Q: The target is a bacterial DNA-binding protein: MPQSKILVDTNAYLRLAKTISPLLFVPFGDNEYCLYILPELNDELGTRKLQSKFPWVDDEEFSENRKHFPQIGRKQKKSIQQTFEYVWDHVQTELPGPSRVDTWYIAYALELGVPVVTDDQDMTKLAIAFEARVMPTLELLKIMLDCGHTDMLTINGLIEYWKYFSDMPANFKADYQRLFGDQ

The starting binder is: MRRFKNRFVEKYLEGEISREEYEREVQYIVAYLDLSPIAELLKEVRSGKMSEEEFFEELMKLYREEKRRR

Structure prediction before any mutation:
């Protein structure tokens, strides 16, 4: 049984999946971590804007890797839908900013009892409001590193890529110092 | 008289192509390649040790070699 499921949001997926491939549905570490994206993410990935910036997204290797998601029973699916509606009402009335996809991530995270990887401030604020667990992309990379699932050569390459394309995760400097020291 | 070997990067350096358009082409090329072979090039161009023109030419060499291999 996969025991430590982690949901990865759109931007974290796009920042990691080309380089750490296959990214999703690969168990790693003693806690058997396993990464997933939501089915609802496919709507965001299908936009022409994302396809022009990330042409690899539609390659079969990556599109097939995204199809893996845990089996969810009818009762739990109903609970997730109800949680989504509750959280979405809060977004629309109290905490504008998060998208419908962000809200689905929070609903799944709450009902499945699993964390979400995100660097988005709006999703983080929503997660805090509902006590869902979140972590930044660099923290996921630290977990992978500590498990031997990746290495510092790969991580440094990712950082150089992000720097060149001005695609650094939010809070990069503080998170990097906290997680990786004085590098 | 020009040292540029590639008309595309020359147009960028002369201001005929926007930075966004240039970056999109670079992303397209890099997406075809694995990150490991290009990581040092990315570091060198970012630090200024390598010019953008030299960087683009090195990317094109890797791209053509990889395309021939595949």
């Amino acid at each position: 049984m996969p025991q430590s499921k982690i949901l990865v949001d759109t931007n974290a997926y796009l920042r990691l999946a080309k380089t750490i491939s296959p990214l999703l549905f690969v168990p790693f570490g003693d806690n058997e971590y396993c990464l997933y994206i939501l089915p609802e993410l496919n709507d965001e990935l299908g936009t022409r804007k994302l396809q022009s910036k990330f042409p690899w997204v539609d390659d079969e290797e990556f599109s097939e890797n995204r199809k893996h998601f845990p089996q969810i029973g009818r009762k739990q699916k109903k609970s997730i839908q109800q949680t989504f509606e509750y959280v979405w009402d809060h977004v629309q009335t109290e905490l504008p900013g998060p998208s419908r996809v962000d809200t689905w991530y929070i609903a799944y995270a709450l009902e499945l009892g699993v964390p979400v990887v995100t660097d988005d401030q709006d999703m983080t604020k929503l997660a805090i409001a509902f006590e869902a667990r979140v972590m930044p992309t660099l923290e996921l990379l630290k977990i992978m590193l500590d498990c031997g699932h990746t290495d510092m050569l790969t991580i440094n390459g990712l950082i150089e890529y992000w720097k060149y394309f001005s695609d650094m995760p939010a809070n990069f400097k503080a998170d990097y110092q906290r997680l990786f020291g004085d590098q | 008289m020009r040292r540029f070997k590639n008309r595309f990067v020359e147009k960028y350096l002369e201001g005929e192509i926007s930075r966004e358009e240039y970056e999109r082409e670079v992303q397209y090329i890099v997406a075809y390649l694995d990150l490991s072979p290009i990581a040092e090039l990315l570091k060198e161009v970012r630090s200024g040790k390598m010019s953008e023109e030299e960087f683009f030419e090195e990317l094109m060499k890797l791209y053509r070699e990889e395309k021939r291999r595949r």

A: Every structure and outcome here reflects a prediction of the interface rather than a laboratory measurement.

Q: Does L35I cost the binder any predicted binding?

A: No, it gains binding, and this variant becomes the parent for further substitutions. In a binder loop, Leu35 rests against target Thr19, Gly157, Leu158 and Tyr161. Isoleucine keeps all but Leu158. Its branch nearer the backbone may suit this patch, though the contacts alone don't explain the gain.

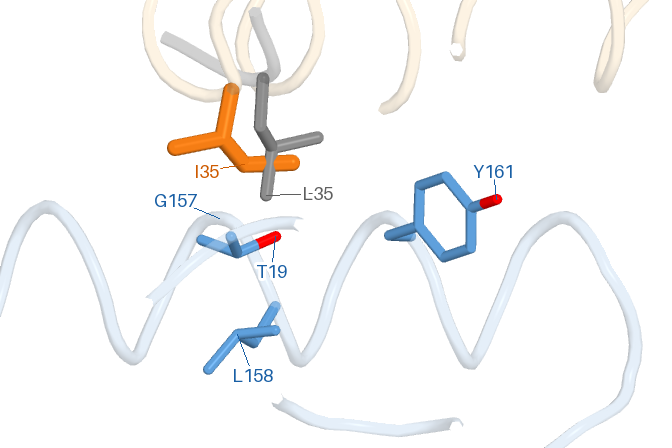
L35I beside target Thr19, Gly157, Leu158 and Tyr161, with the old side chain gray, the new one orange and target residues blue. These views use one predicted model apiece and draw its polar contacts as dashes; some don't hold up in repeat predictions, and the text doesn't count them.

Q: True or false: V26I+L42V+V45H would cost some predicted binding.

A: True, a great deal, so the parent stays. In the binder's second helix, Val26 touches target Phe165. In its third, Leu42 meets target Glu160, Tyr161 and Tyr164, and Val45 also meets Tyr164. The variant cannot be placed reliably. Reshaping these hydrophobic side chains may spoil their fit against the rings, but no substitution can be singled out.

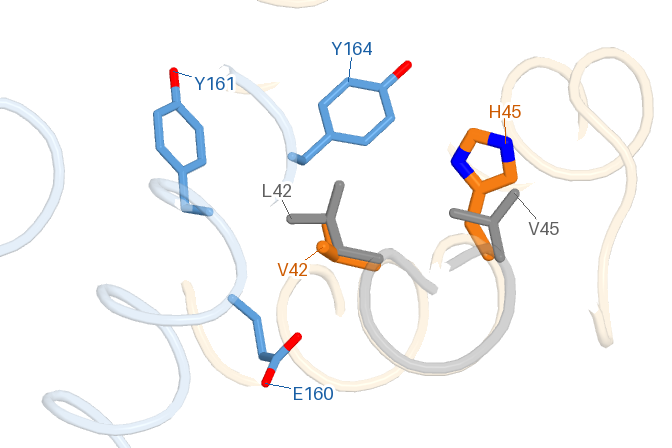
L42V and V45H with target Glu160, Tyr161 and Tyr164.

Q: True or false: relative to the parent, Q27Y would favor binding.

A: False; predicted binding falls sharply, and the variant is dropped. Gln27, in the binder's second helix, lies against target Phe165. Tyrosine keeps that contact, reaches target Phe54 and hydrogen-bonds to Trp56. The added contacts don't explain the loss, though the ring may be too bulky here.

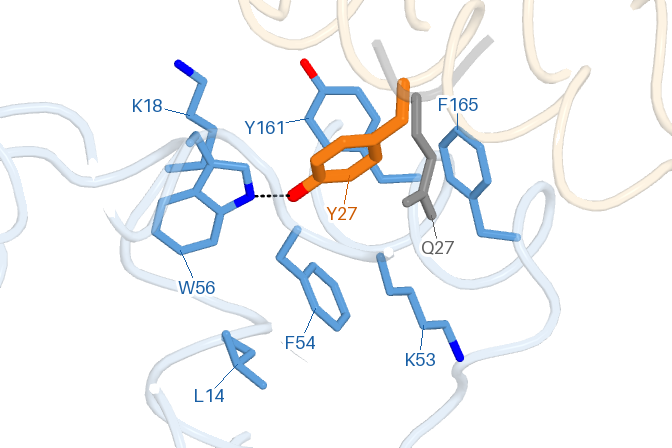
Q27Y among target residues including Phe54, Trp56 and Phe165.

Q: Does Y22F+E23K cost us anything?

A: Yes, much of the predicted binding, so the parent stands. On the binder's second helix, Tyr22 grazes target Tyr164 and Glu23 leans on target Phe165. Removing a hydroxyl and reversing a charge leaves no dependable arrangement, and either could be responsible.

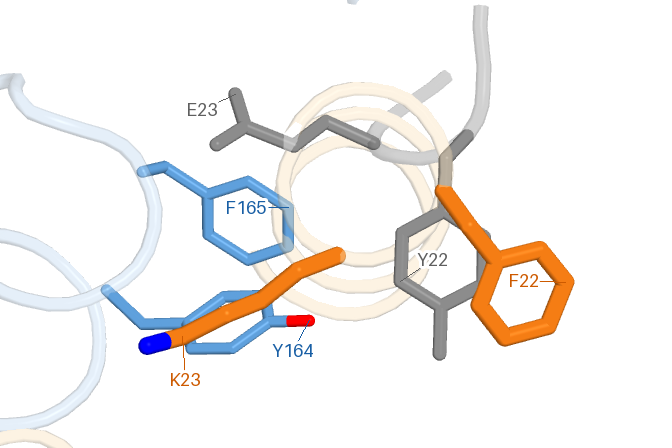
Y22F+E23K overlaid on the parent's pose, near target Tyr164 and Phe165.

Q: True or false: Y28M would sacrifice some binding.

A: False; predicted binding is about the same, and the parent is kept. Like tyrosine, methionine at this second-helix position touches target Pro55, suggesting that either offers enough nonpolar surface. Binder Ser36 also picks up target Leu153.

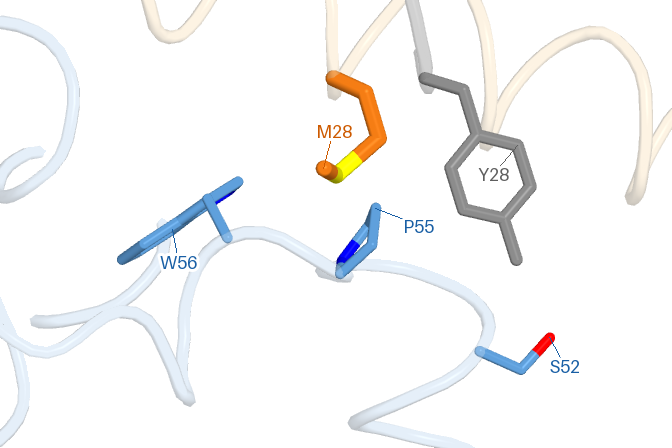
Y28M with target Ser52, Pro55 and Trp56.

Q: True or false: Y28W+A31K+K43N would improve on the parent.

A: False; modelled binding is far worse, and the variant is discarded. In the parent, Tyr28 meets target Pro55, Ala31 brushes target Lys18, and third-helix Lys43 touches target Glu160. The variant's placement is uncertain. Tryptophan's bulk, repulsion between lysines, or losing a positive charge beside glutamate could each contribute.

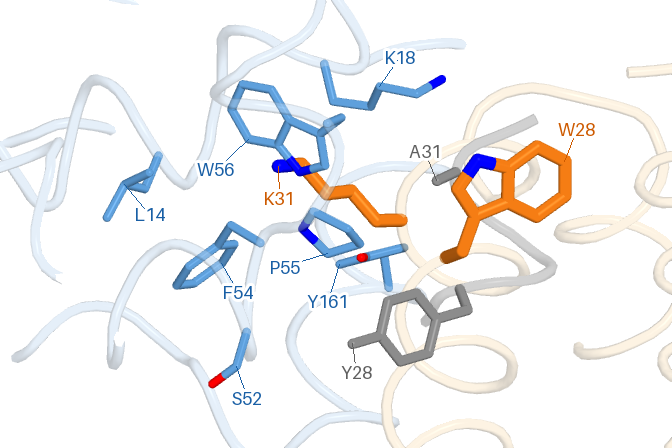
Y28W and A31K overlaid on the parent's pose, near target Lys18, Pro55 and Trp56.

Q: Is there a binding cost to E23K+F55K?

A: Yes, a large predicted one, so neither is kept. Binder Glu23 contacts target Phe165, while Phe55, in the binder's fourth helix, contacts target Tyr164. No convincing complex emerges with the lysines. Both variants containing E23K fare badly, but replacing an aromatic contact with a charge could also hurt.

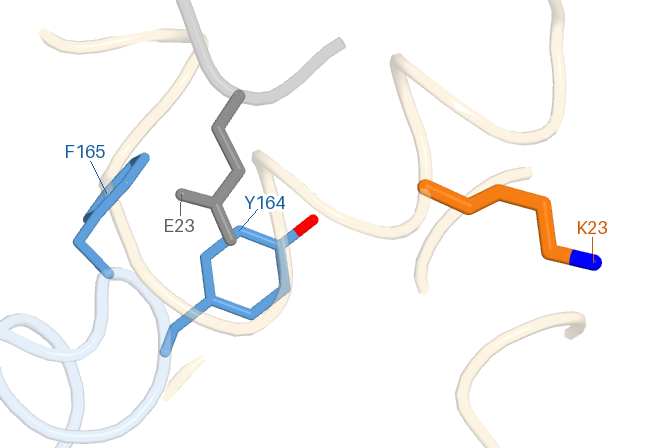
E23K overlaid on the parent's pose, beside target Tyr164 and Phe165.

Q: True or false: V30T+L42F+M60V would cost some binding.

A: True; predicted binding drops steeply, leaving the parent unchanged. Binder Val30 and Leu42 both touch target Tyr161, while fourth-helix Met60 has no consistent target partner. The variant lacks a trustworthy pose, so the effects of added polarity, added bulk and valine's weaker preference for helices can't be separated.

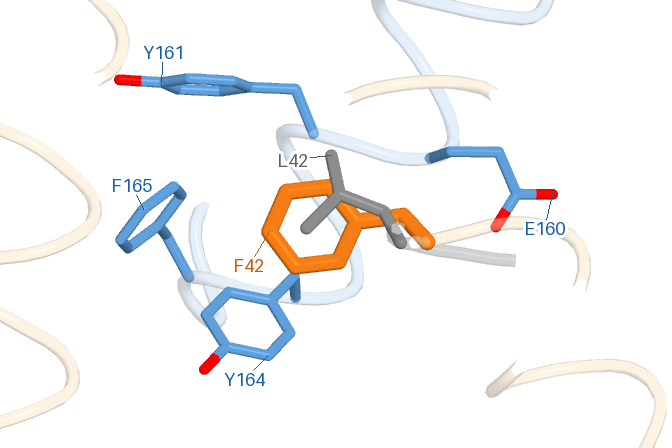
L42F overlaid on the parent's pose, with target Glu160, Tyr161, Tyr164 and Phe165.

Q: True or false: A31S would favor binding.

A: False; computed binding hardly moves, so alanine stays. Binder Ala31, in the second helix, only skims target Lys18. With serine, a backbone hydrogen bond forms there and binder Gln27 reaches target Lys53. A small polar residue seems tolerated.

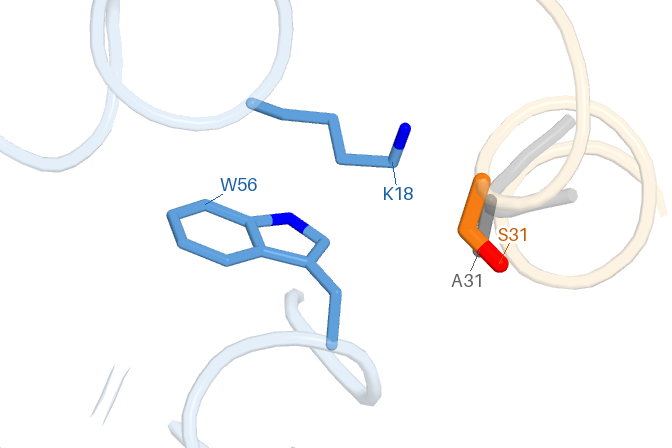
A31S with target Lys18 and Trp56.

Q: Does L42F+E44L cost us any binding?

A: No, predicted binding improves, making this the new parent. Binder Phe42 keeps leucine's contacts with target Glu160, Tyr161 and Tyr164 and adds Phe165, plausibly filling out that aromatic cluster. Position 44, also in the third helix, makes no lasting target contact either way. Elsewhere, binder Ala31 gains target Trp56, and binder Tyr32 hydrogen-bonds to target Asp59. Neither substitution is isolated, and L42F's earlier result suggests that the accompanying changes matter.

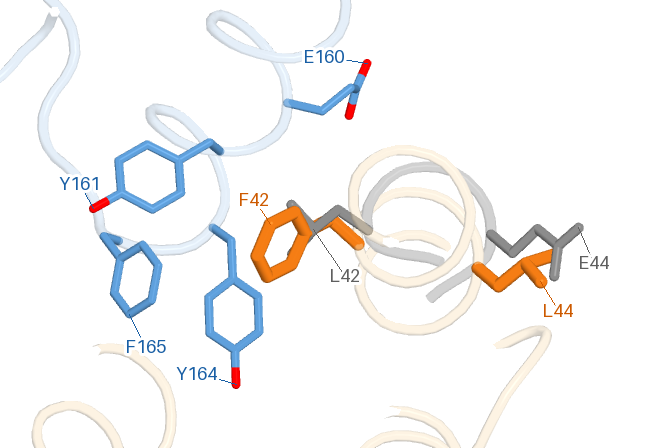
L42F+E44L with target Glu160, Tyr161, Tyr164 and Phe165.

Q: True or false: R19F+E20L+Q27T would weaken binding.

A: True, severely in the prediction, so the parent remains. Along the binder's second helix, Arg19 hydrogen-bonds to target Tyr164 and Gln27 to target Tyr161, while Glu20 has no regular target contact. The variant finds no clear placement. Phenylalanine cannot replace arginine's bond, and threonine may not reproduce glutamine's.

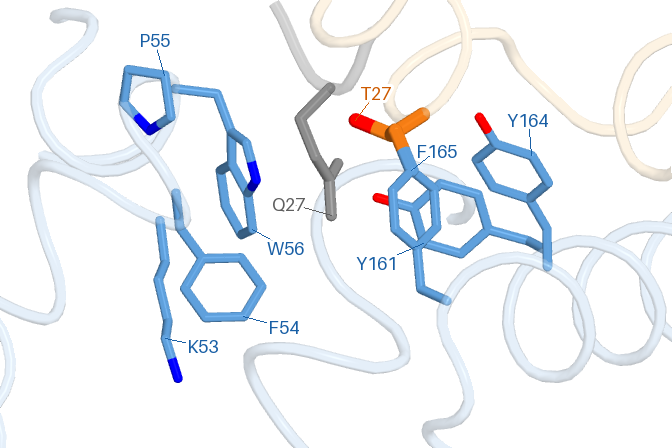
Q27T among target residues including Trp56, Tyr161 and Phe165.

Q: True or false: relative to the parent, Q27D+S36A+K43H would favor binding.

A: True, by prediction, and all three carry forward. Binder Asp27 retains the hydrogen bond to target Tyr161 and contact with Phe165, adding a salt bridge to Lys18 and a hydrogen bond to Trp56. A compact carboxylate seems well matched to those donors. In the binder's third helix, Ala36 settles against target Leu153, which serine only grazes, while His43 has less contact with target Glu160 than lysine does.

Binder Tyr28 also gains target Trp56 and Asp59, binder Arg24 shifts its packing from target Ser52 to Lys53, and binder Ala39 loses target Gly157. The credit belongs to the combination.

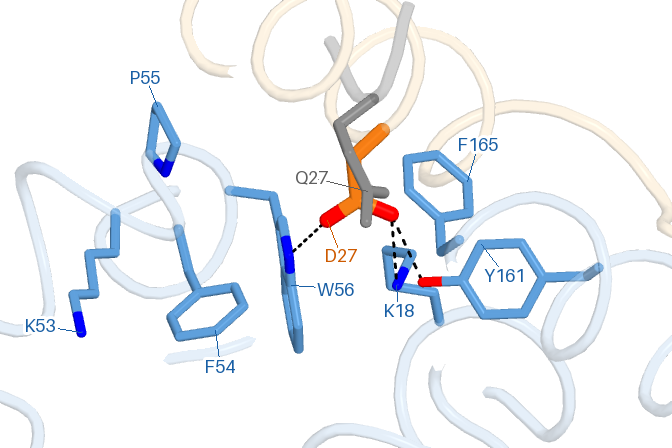
Q27D among target residues including Lys18, Trp56, Tyr161 and Phe165.

Q: Does K5F+K49E cost anything?

A: Yes, predicted binding is far poorer, and the variant is set aside. Both lysines sit in binder loops without persistent target contacts, yet replacing them leaves no reliable pose. The contacts don't explain this.

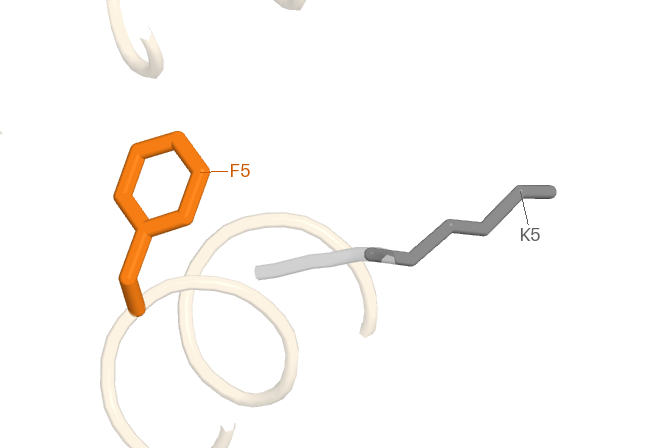
K5F overlaid on the parent's pose, with no target residue close enough to draw.

Q: True or false: Y22L would give up some binding.

A: True; the predicted loss is large, so tyrosine stays. Binder Tyr22 only brushes target Tyr164, and leucine makes no stable contact. The binder also loses Arg24's hydrogen bond to the target Ser52 backbone, Phe42's contact with target Phe165, and Glu52's hydrogen bond to target Tyr164. The ring may therefore brace other interface residues.

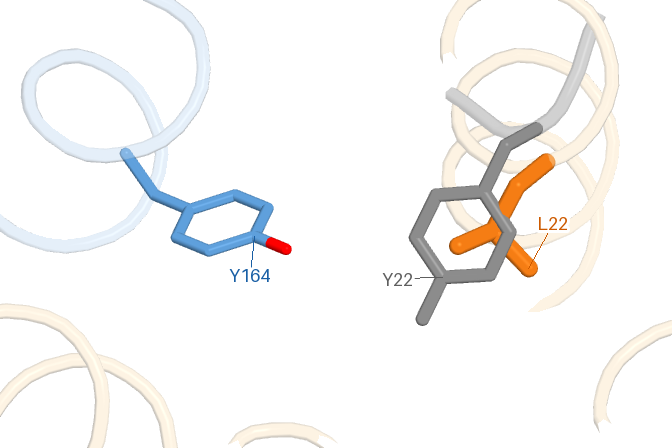
Y22L beside target Tyr164.

Q: True or false: Y12L+V30T would strengthen binding.

A: False; modelled binding is worse, and the parent is retained. Position 12, in the binder's first helix, has no steady target partner either way. Second-helix Thr30 trades valine's packing against target Tyr161 for a hydrogen bond to target Lys18, and binder Ile35 also loses Tyr161. Binder Asp27 gains a backbone hydrogen bond to Lys18, and binder His43 meets target Glu160. These may not repay the lost packing, though Y12L could also disturb the fold.

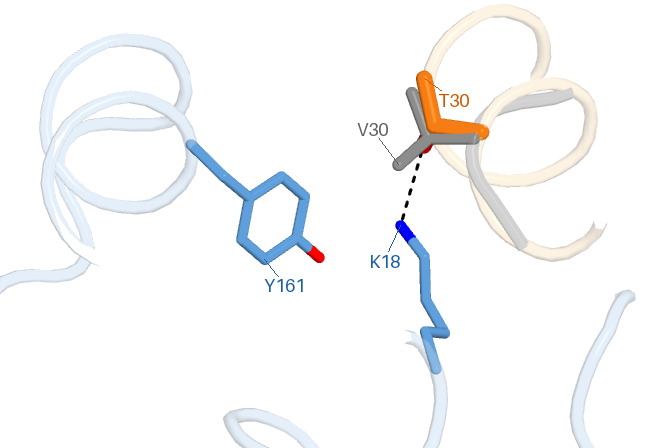
V30T with target Lys18 and Tyr161.

Q: Does F4R+I17V cost any binding?

A: No, predicted binding holds about level, and the parent stays. Neither binder loop position engages the target consistently, before or after.

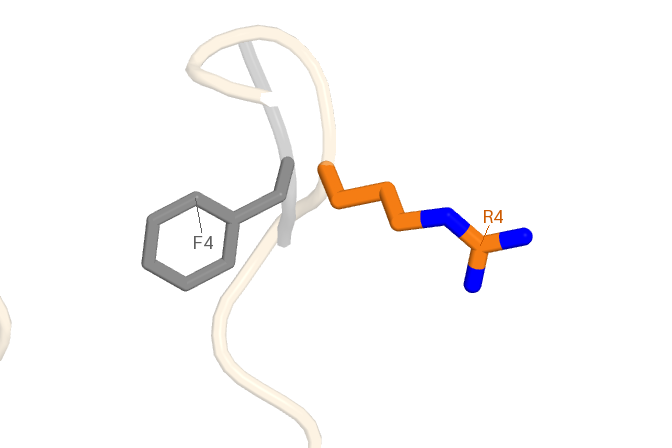
F4R, with no target residue close enough to draw.

Q: Which design comes out best overall?

A: The one carrying Q27D+L35I+S36A+L42F+K43H+E44L, with a confidently modelled interface and far better predicted binding than the start: MRRFKNRFVEKYLEGEISREEYEREVDYIVAYLDIAPIAELFHLVRSGKMSEEEFFEELMKLYREEKRRR

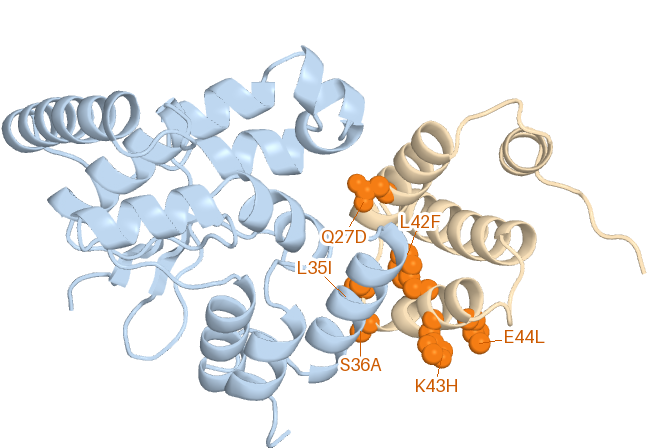
The final complex, with the target pale blue, the binder pale orange and side chains that differ from the start as orange spheres.

Q: What does this target want from a binder?

A: The predictions favor hydrophobic cover for target Tyr161, Tyr164 and Phe165, supplied by binder Val26, Val30, Ile35, Phe42, Val45 and Phe55. At binder position 27, they favor a short acidic side chain facing target Lys18, Trp56 and Tyr161. Small residues fit at 31 and 36, and nonpolar surface at 28 suits target Pro55. Around these, binder Arg19 and Glu52 hydrogen-bond to target Tyr164, binder Tyr28 and Tyr32 to target Asp59, and binder Arg46 and Arg70 form salt bridges with target Glu160 and Glu61, respectively. Only Ile35's benefit is shown in isolation.

The predictions disfavor tyrosine at binder position 27 and leucine at 22. Less certainly, because the substitutions come in groups, they disfavor lysine at 23 and threonine at 30. Positions with little target contact also deserve care, since changing them can sharply reduce predicted binding.